Student: What are we starting from, and how does it sit on the target?

Tutor: The target is a pentapeptide repeat-containing protein from Methanocorpusculaceae, possibly a single domain of it, and the binder is a 66-residue minibinder. All structures here are computed, and each outcome reflects how a prediction model rates the interface, with nothing measured.

Student: So I'll work from these sequences.

Target: MNAHRLFFQAVESSDYTEWNRWYTKYLRESDEGIMILLGQDFTGMDLSGACLRNFDLTAAVFAGASLAGADLCGAVIDEANFSGAVLTSANLSGVFAAFAVFHEADISLANLSGGDFTGADFTSANLRRCYAQRAVFTNADFRNADLCGVYARLADCEGADFSGADRFGAVFS

Starting binder: MDIEKMTLEEMKSLILKFSENPSKESSDIADEIVKVANEKFTVEERSGVLKARRLHAVLYREKKAQ

Backbone model:
Amino acid sequence: MNAHRLFFQAVESSDYTEWNRWYTKYLRESDEGIMILLGQDFTGMDLSGACLRNFDLTAAVFAGASLAGADLCGAVIDEANFSGAVLTSANLSGVFAAFAVFHEADISLANLSGGDFTGADFTSANLRRCYAQRAVFTNADFRNADLCGVYARLADCEGADFSGADRFGAVFS
Amino acid sequence: MDIEKMTLEEMKSLILKFSENPSKESSDIADEIVKVANEKFTVEERSGVLKARRLHAVLYREKKAQ
């Protein structure tokens, strides 16, 4: 079985049923990711509902892509570009996302808990009702972001810029 | 310290050394190293520096939790 071929066949068809079934089984038998996709271009693609657990997506481009409901738990998305992407209800728990770009992304209802978002750009992003318990947002840029209803107890926001952000109903530290 | 003059191997080695006793100061330095590497090198060239920074971040969070 060639995992890259199977995954990109799913990307081409926007149907992740076979990929998710196969990869979920693989992960039960191994806790090591096998998908290293540095700088991969997914601009405008539909990855909704895809299992991307433990992928290395360093500097990958998801500009305008849909990742609604996708599972990126434990993935490396350092420096990845999600500008304008749809990540509604995505699972980003435990990700490494240092310096990732979420400019104007829709991340509403996503799970960010325990993720490392050091220096990430959330400018003008929609984070309404995210779960962000224990997330690291050190030096993150939240200018003009919508943070209404975010649940971020025990999050580290040292150095974060909230200028123009809407935090109505949000819970921090 | 002049991070702009460091090689990739020096950057990686320094972050790994910090991981032996991570601190707020070493976290700030590691983040600055990654920023400089991002401006000077391709993602393939600097991936080892990023991996070292991720290890440091995990160990620092574990130390703070104790």

Which residues meet?

Tutor: The binder lays helices 2 and 3 across the target's loops. From helix 2, K24 forms a salt bridge with target E158, V34 and K35 rest on F99, and N38 lies against E79. From helix 3, V43 touches target T58 and A59, while R46 pairs with E79 and L50 leans on it. Binder R53 bridges to D116 and hydrogen-bonds to T118. Binder R54 pairs with D78 and covers V76 and F96, V58 also meets F96, and R61 hydrogen-bonds to the backbone of G114 and R134.

Student: What does the first trial, S47Y in helix 3, do?

Tutor: It ranks better and becomes the current lead. Serine had no steady contact, whereas tyrosine reaches target L38, D56 and T58 and hydrogen-bonds to D56. A ring with a polar tip plausibly suits this mixed greasy and polar patch. The gain comes despite binder N38 losing its packing on E79, V43 leaving T58, and R61 releasing the R134 backbone.

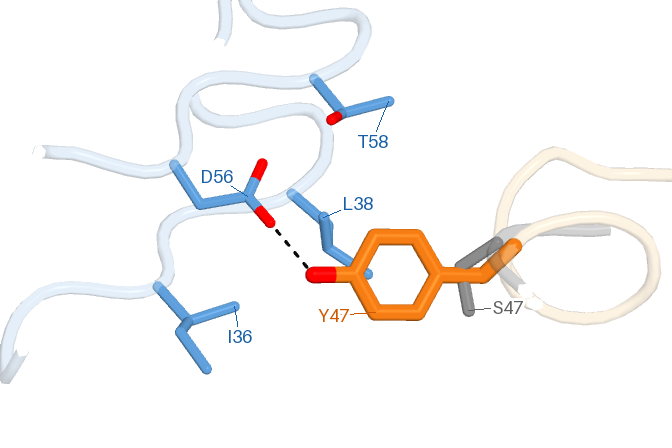
S47Y beside target I36, L38, D56 and T58, with the old side chain gray, the new one orange and target residues blue. These views use one predicted model apiece and draw its polar contacts as dashes; the description keeps to bonds found in a majority of the models.

Student: And V58M, further along that helix?

Tutor: The ranking hardly moves, so the current lead stays. Methionine rests on target F96 as valine did, and binder R61 regains its bond to the R134 backbone. Either hydrophobic side chain seems adequate against that ring.

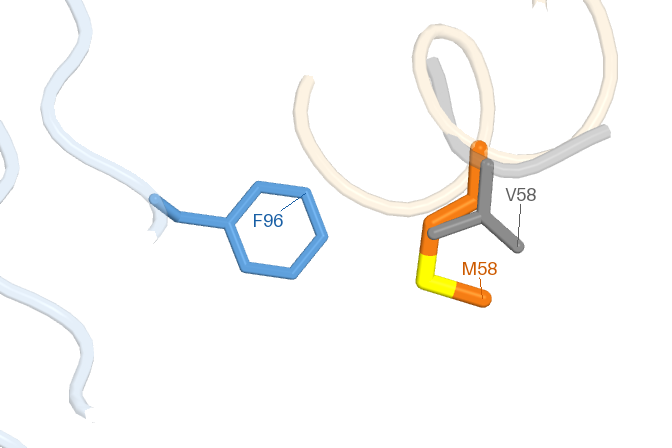
V58M next to target F96.

Student: What about V58D at the same position?

Tutor: The modelled interaction gets weaker, and V58 is retained. Aspartate still touches target F96, but putting a carboxylate against an aromatic face probably costs it favorable contact with water. Binder R54 gains a salt bridge with D56 and R61 recovers the R134 bond, yet these do not compensate.

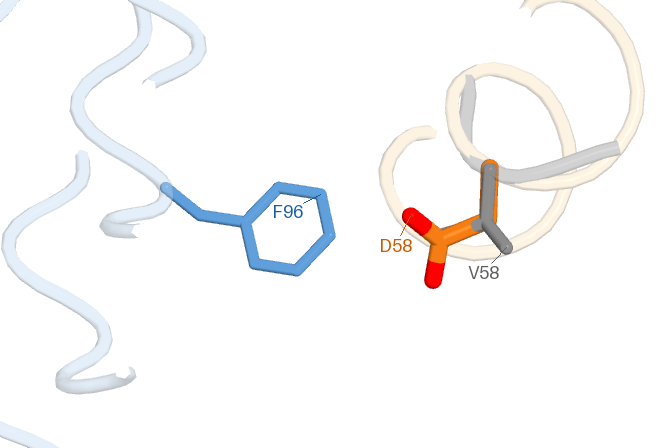
V58D next to target F96.

Student: How does R53L fare, in the middle of helix 3?

Tutor: It ranks far worse and is dropped. Arginine supplied a salt bridge to target D116 and a hydrogen bond to T118, and leucine can make neither. The model can no longer place the binder with confidence, which suggests that these polar links anchor it.

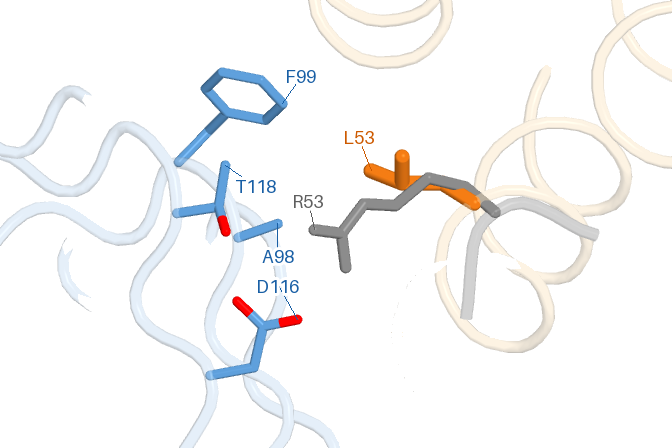
R53L with target A98, F99, D116 and T118.

Student: Over on helix 2, what comes of V34Y?

Tutor: It is inferior by the score, so valine stays. Tyrosine keeps valine's contact with target F99, and also touches and hydrogen-bonds to E79. Those additions do not explain the decline, though the ring may be too bulky here.

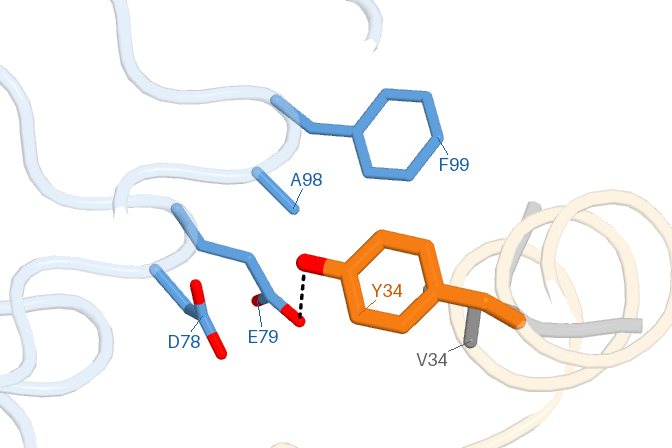
V34Y among target D78, E79, A98 and F99.

Student: And R46K, in helix 3?

Tutor: It ranks about level, leaving the current lead in place. Lysine preserves the salt bridge to target E79, so either positive side chain appears to serve. Binder L50 loses touch with E79, and a bridge the current lead makes from K64 to target D156 disappears, at no evident net cost.

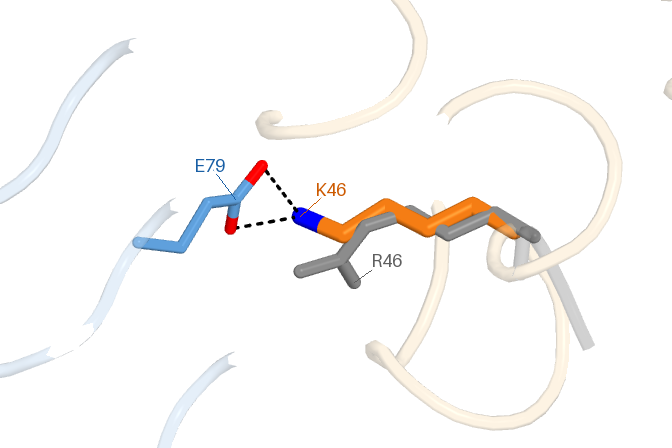
R46K beside target E79.

Student: What happens with D28E/D31N, both in helix 2?

Tutor: The modelled interaction gets stronger, and both edits enter the current lead. D28 had no steady contact, while E28 comes near target E158, a like charge that would ordinarily repel it. N31 lies on target F99 as D31 did, but without the charge. Binder E44 also gains contact with L38, and R54 settles against D78. Neutralizing position 31 could help beside an aromatic ring on an acidic surface, but neither edit is tested alone, so neither can take the credit.

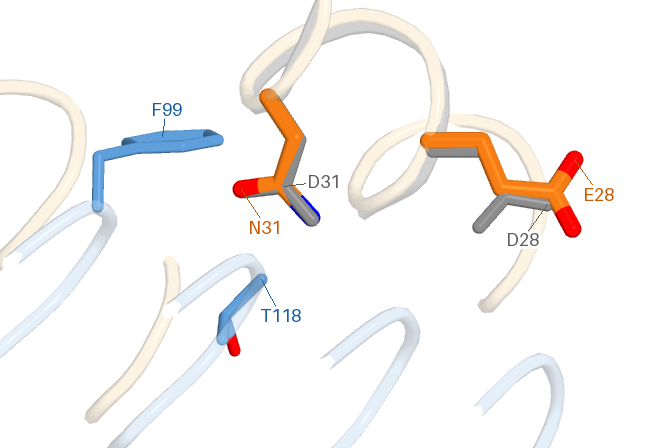
The D28E/D31N trial, with target F99 and T118 drawn.

Student: Does T7S, in a binder loop, change anything?

Tutor: The ranking is essentially unchanged, and the edit is left out. Neither threonine nor serine makes steady contact with the target.

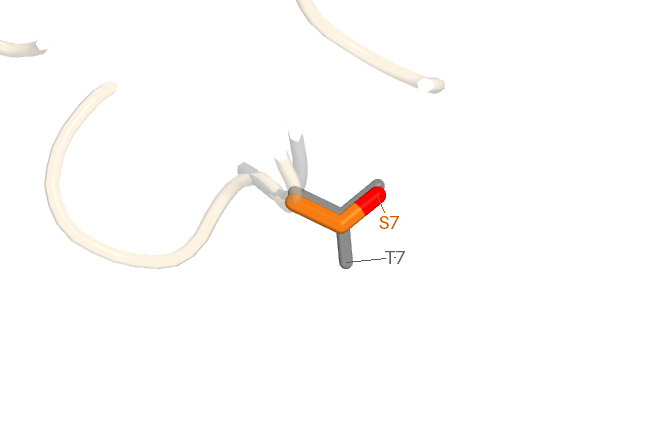
T7S, with no target residue near enough to draw.

Student: How about A57N, in helix 3?

Tutor: That is far inferior by the score, so alanine remains. It only grazed target D116, whereas asparagine hydrogen-bonds to it. Meanwhile binder E44 loses L38 and K64 loses its bridge to D156. Perhaps the larger side chain crowds the spot where R53 meets D116 and shifts the helix.

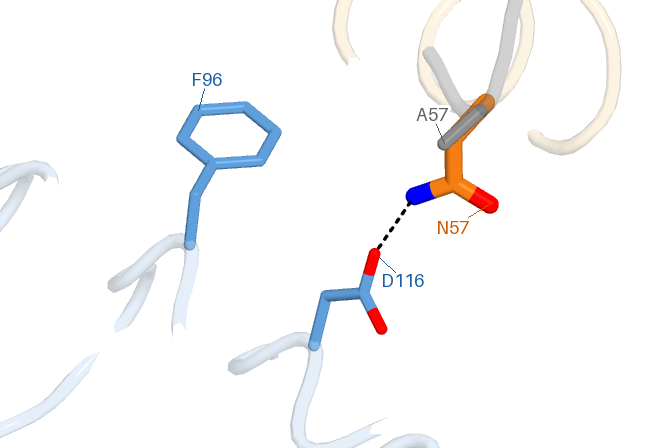
A57N near target F96 and D116.

Student: What does N38K do in helix 2?

Tutor: The modelled interaction becomes much stronger, making this the current lead. In the preceding lead, asparagine hydrogen-bonded to target E79, and lysine lies against that residue instead. A positive charge near this acidic patch is a reasonable explanation, but no salt bridge appears, so the contacts alone do not account for so large a gain.

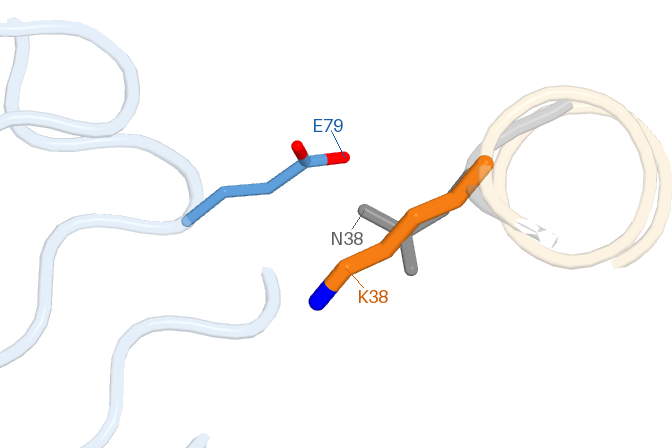
N38K beside target E79.

Student: And R61Y, toward the end of helix 3?

Tutor: It comes out roughly even, and R61 is kept. Arginine touched target G114 and hydrogen-bonded to the backbone there and at R134. Tyrosine gives that up and rests on V136, apparently trading polar contacts for hydrophobic contact of similar worth.

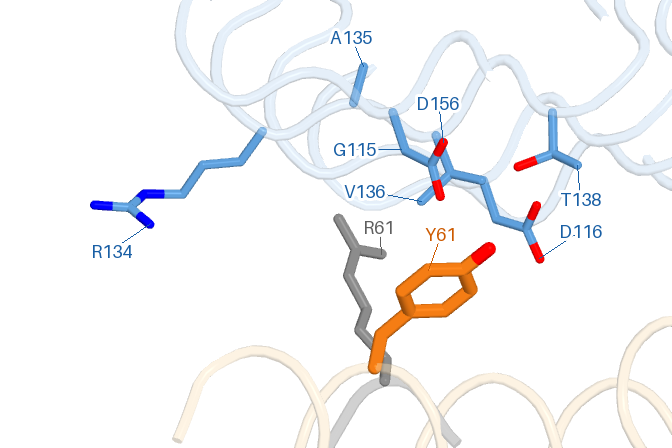
R61Y near target G115, D116, R134, A135, V136 and D156.

Student: Returning to position 31, what about N31H?

Tutor: It ranks much worse, and the current lead keeps asparagine. Histidine still meets target F99 and extends to T118 and N139, while binder R54 loses its packing against D78. Aspartate and asparagine are both smaller, so the ring may disturb how the helices sit.

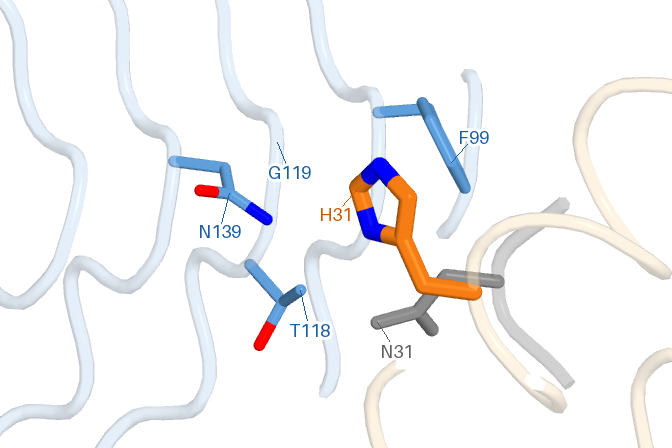
N31H among target F99, T118, G119 and N139.

Student: How does V43R, early in helix 3, turn out?

Tutor: The modelled interaction weakens sharply, so the edit is discarded. Valine sat on target L38 and A59. Arginine keeps A59 but exchanges L38 for G39 and finds no salt bridge. Binder Y47 picks up T58, while K64 loses D156. A compact hydrophobic side chain probably fits this nonpolar patch better than a long charged one.

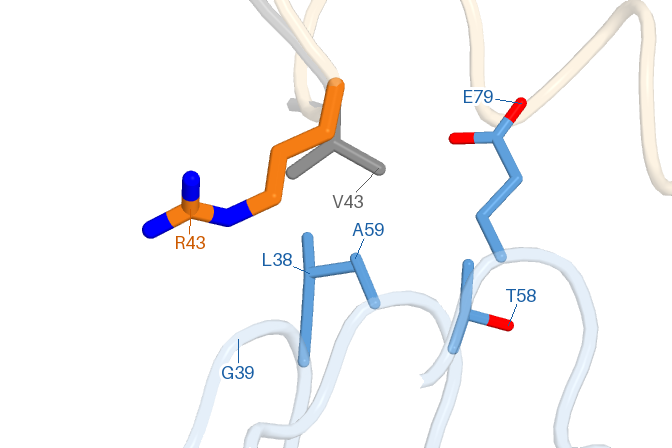
V43R with target L38, G39, T58, A59 and E79.

Student: What about K24N/K35L, in helix 2?

Tutor: The pair makes no real difference to the ranking and is not carried forward. N24 only brushes target E158, where lysine made a salt bridge, and L35 rests on F99 as K35 did. The bridge may be dispensable, or leucine may offset its loss. This trial cannot separate the two.

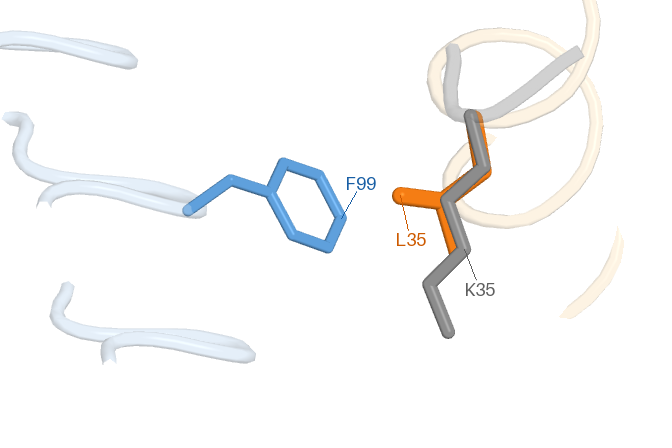
K35L beside target F99.

Student: And E44Q, in helix 3?

Tutor: It ranks much the same, so E44 stays. Glutamate lay against target L38, and glutamine scarcely reaches it. Neither that contact nor the negative charge seems to matter much.

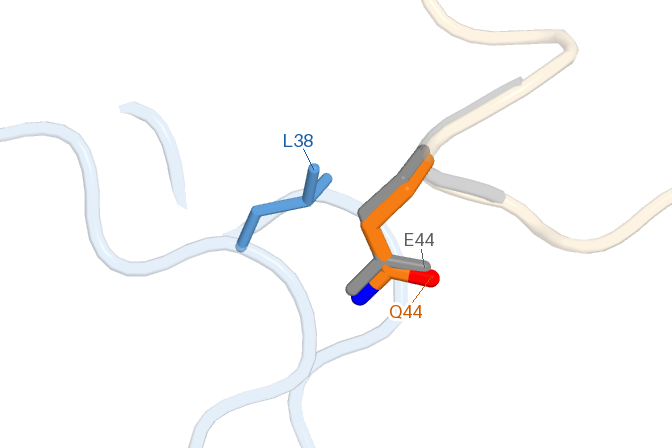
E44Q beside target L38.

Student: What comes of E9K/A37S?

Tutor: The modelled interaction holds steady, and neither edit is adopted. Position 9 in helix 1 and position 37 in helix 2 make no steady target contact before or after.

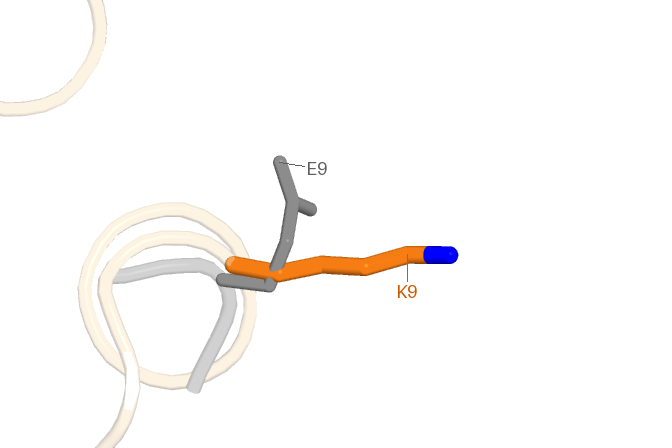
E9K, with no target residue close enough to show.

Student: Which design is best overall?

Tutor: The one carrying D28E/D31N/N38K/S47Y. It ranks far better than the start, and its interface is predicted with confidence.

Its sequence: MDIEKMTLEEMKSLILKFSENPSKESSEIANEIVKVAKEKFTVEERYGVLKARRLHAVLYREKKAQ

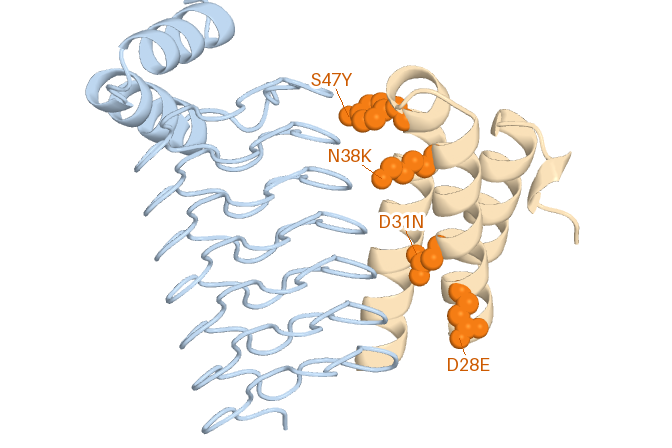
The final complex, with the target pale blue, the binder pale orange and side chains that differ from the start as orange spheres.

Student: So what does this target want from a binder?

Tutor: The predictions favor positive side chains facing its acidic loops: R53 at target D116 and T118, K38 near E79, and arginine or lysine at position 46, also by E79. Binder R54 pairs with D78 in the best design, though no trial edits it. They also favor tyrosine at 47, spanning target L38 and D56, and modest hydrophobic side chains on the nonpolar patches: V43 on L38 and A59, V34 on F99, and valine or methionine at 58 on F96. Position 31 does best with asparagine, adopted together with E28, and position 57 with the small alanine. Positions 44 and 61 allow some variation.

The predictions argue against replacing R53 with leucine, putting an acid against target F96, or adding bulk at binder positions 31, 34, 43 and 57, even when the larger side chain makes new contacts.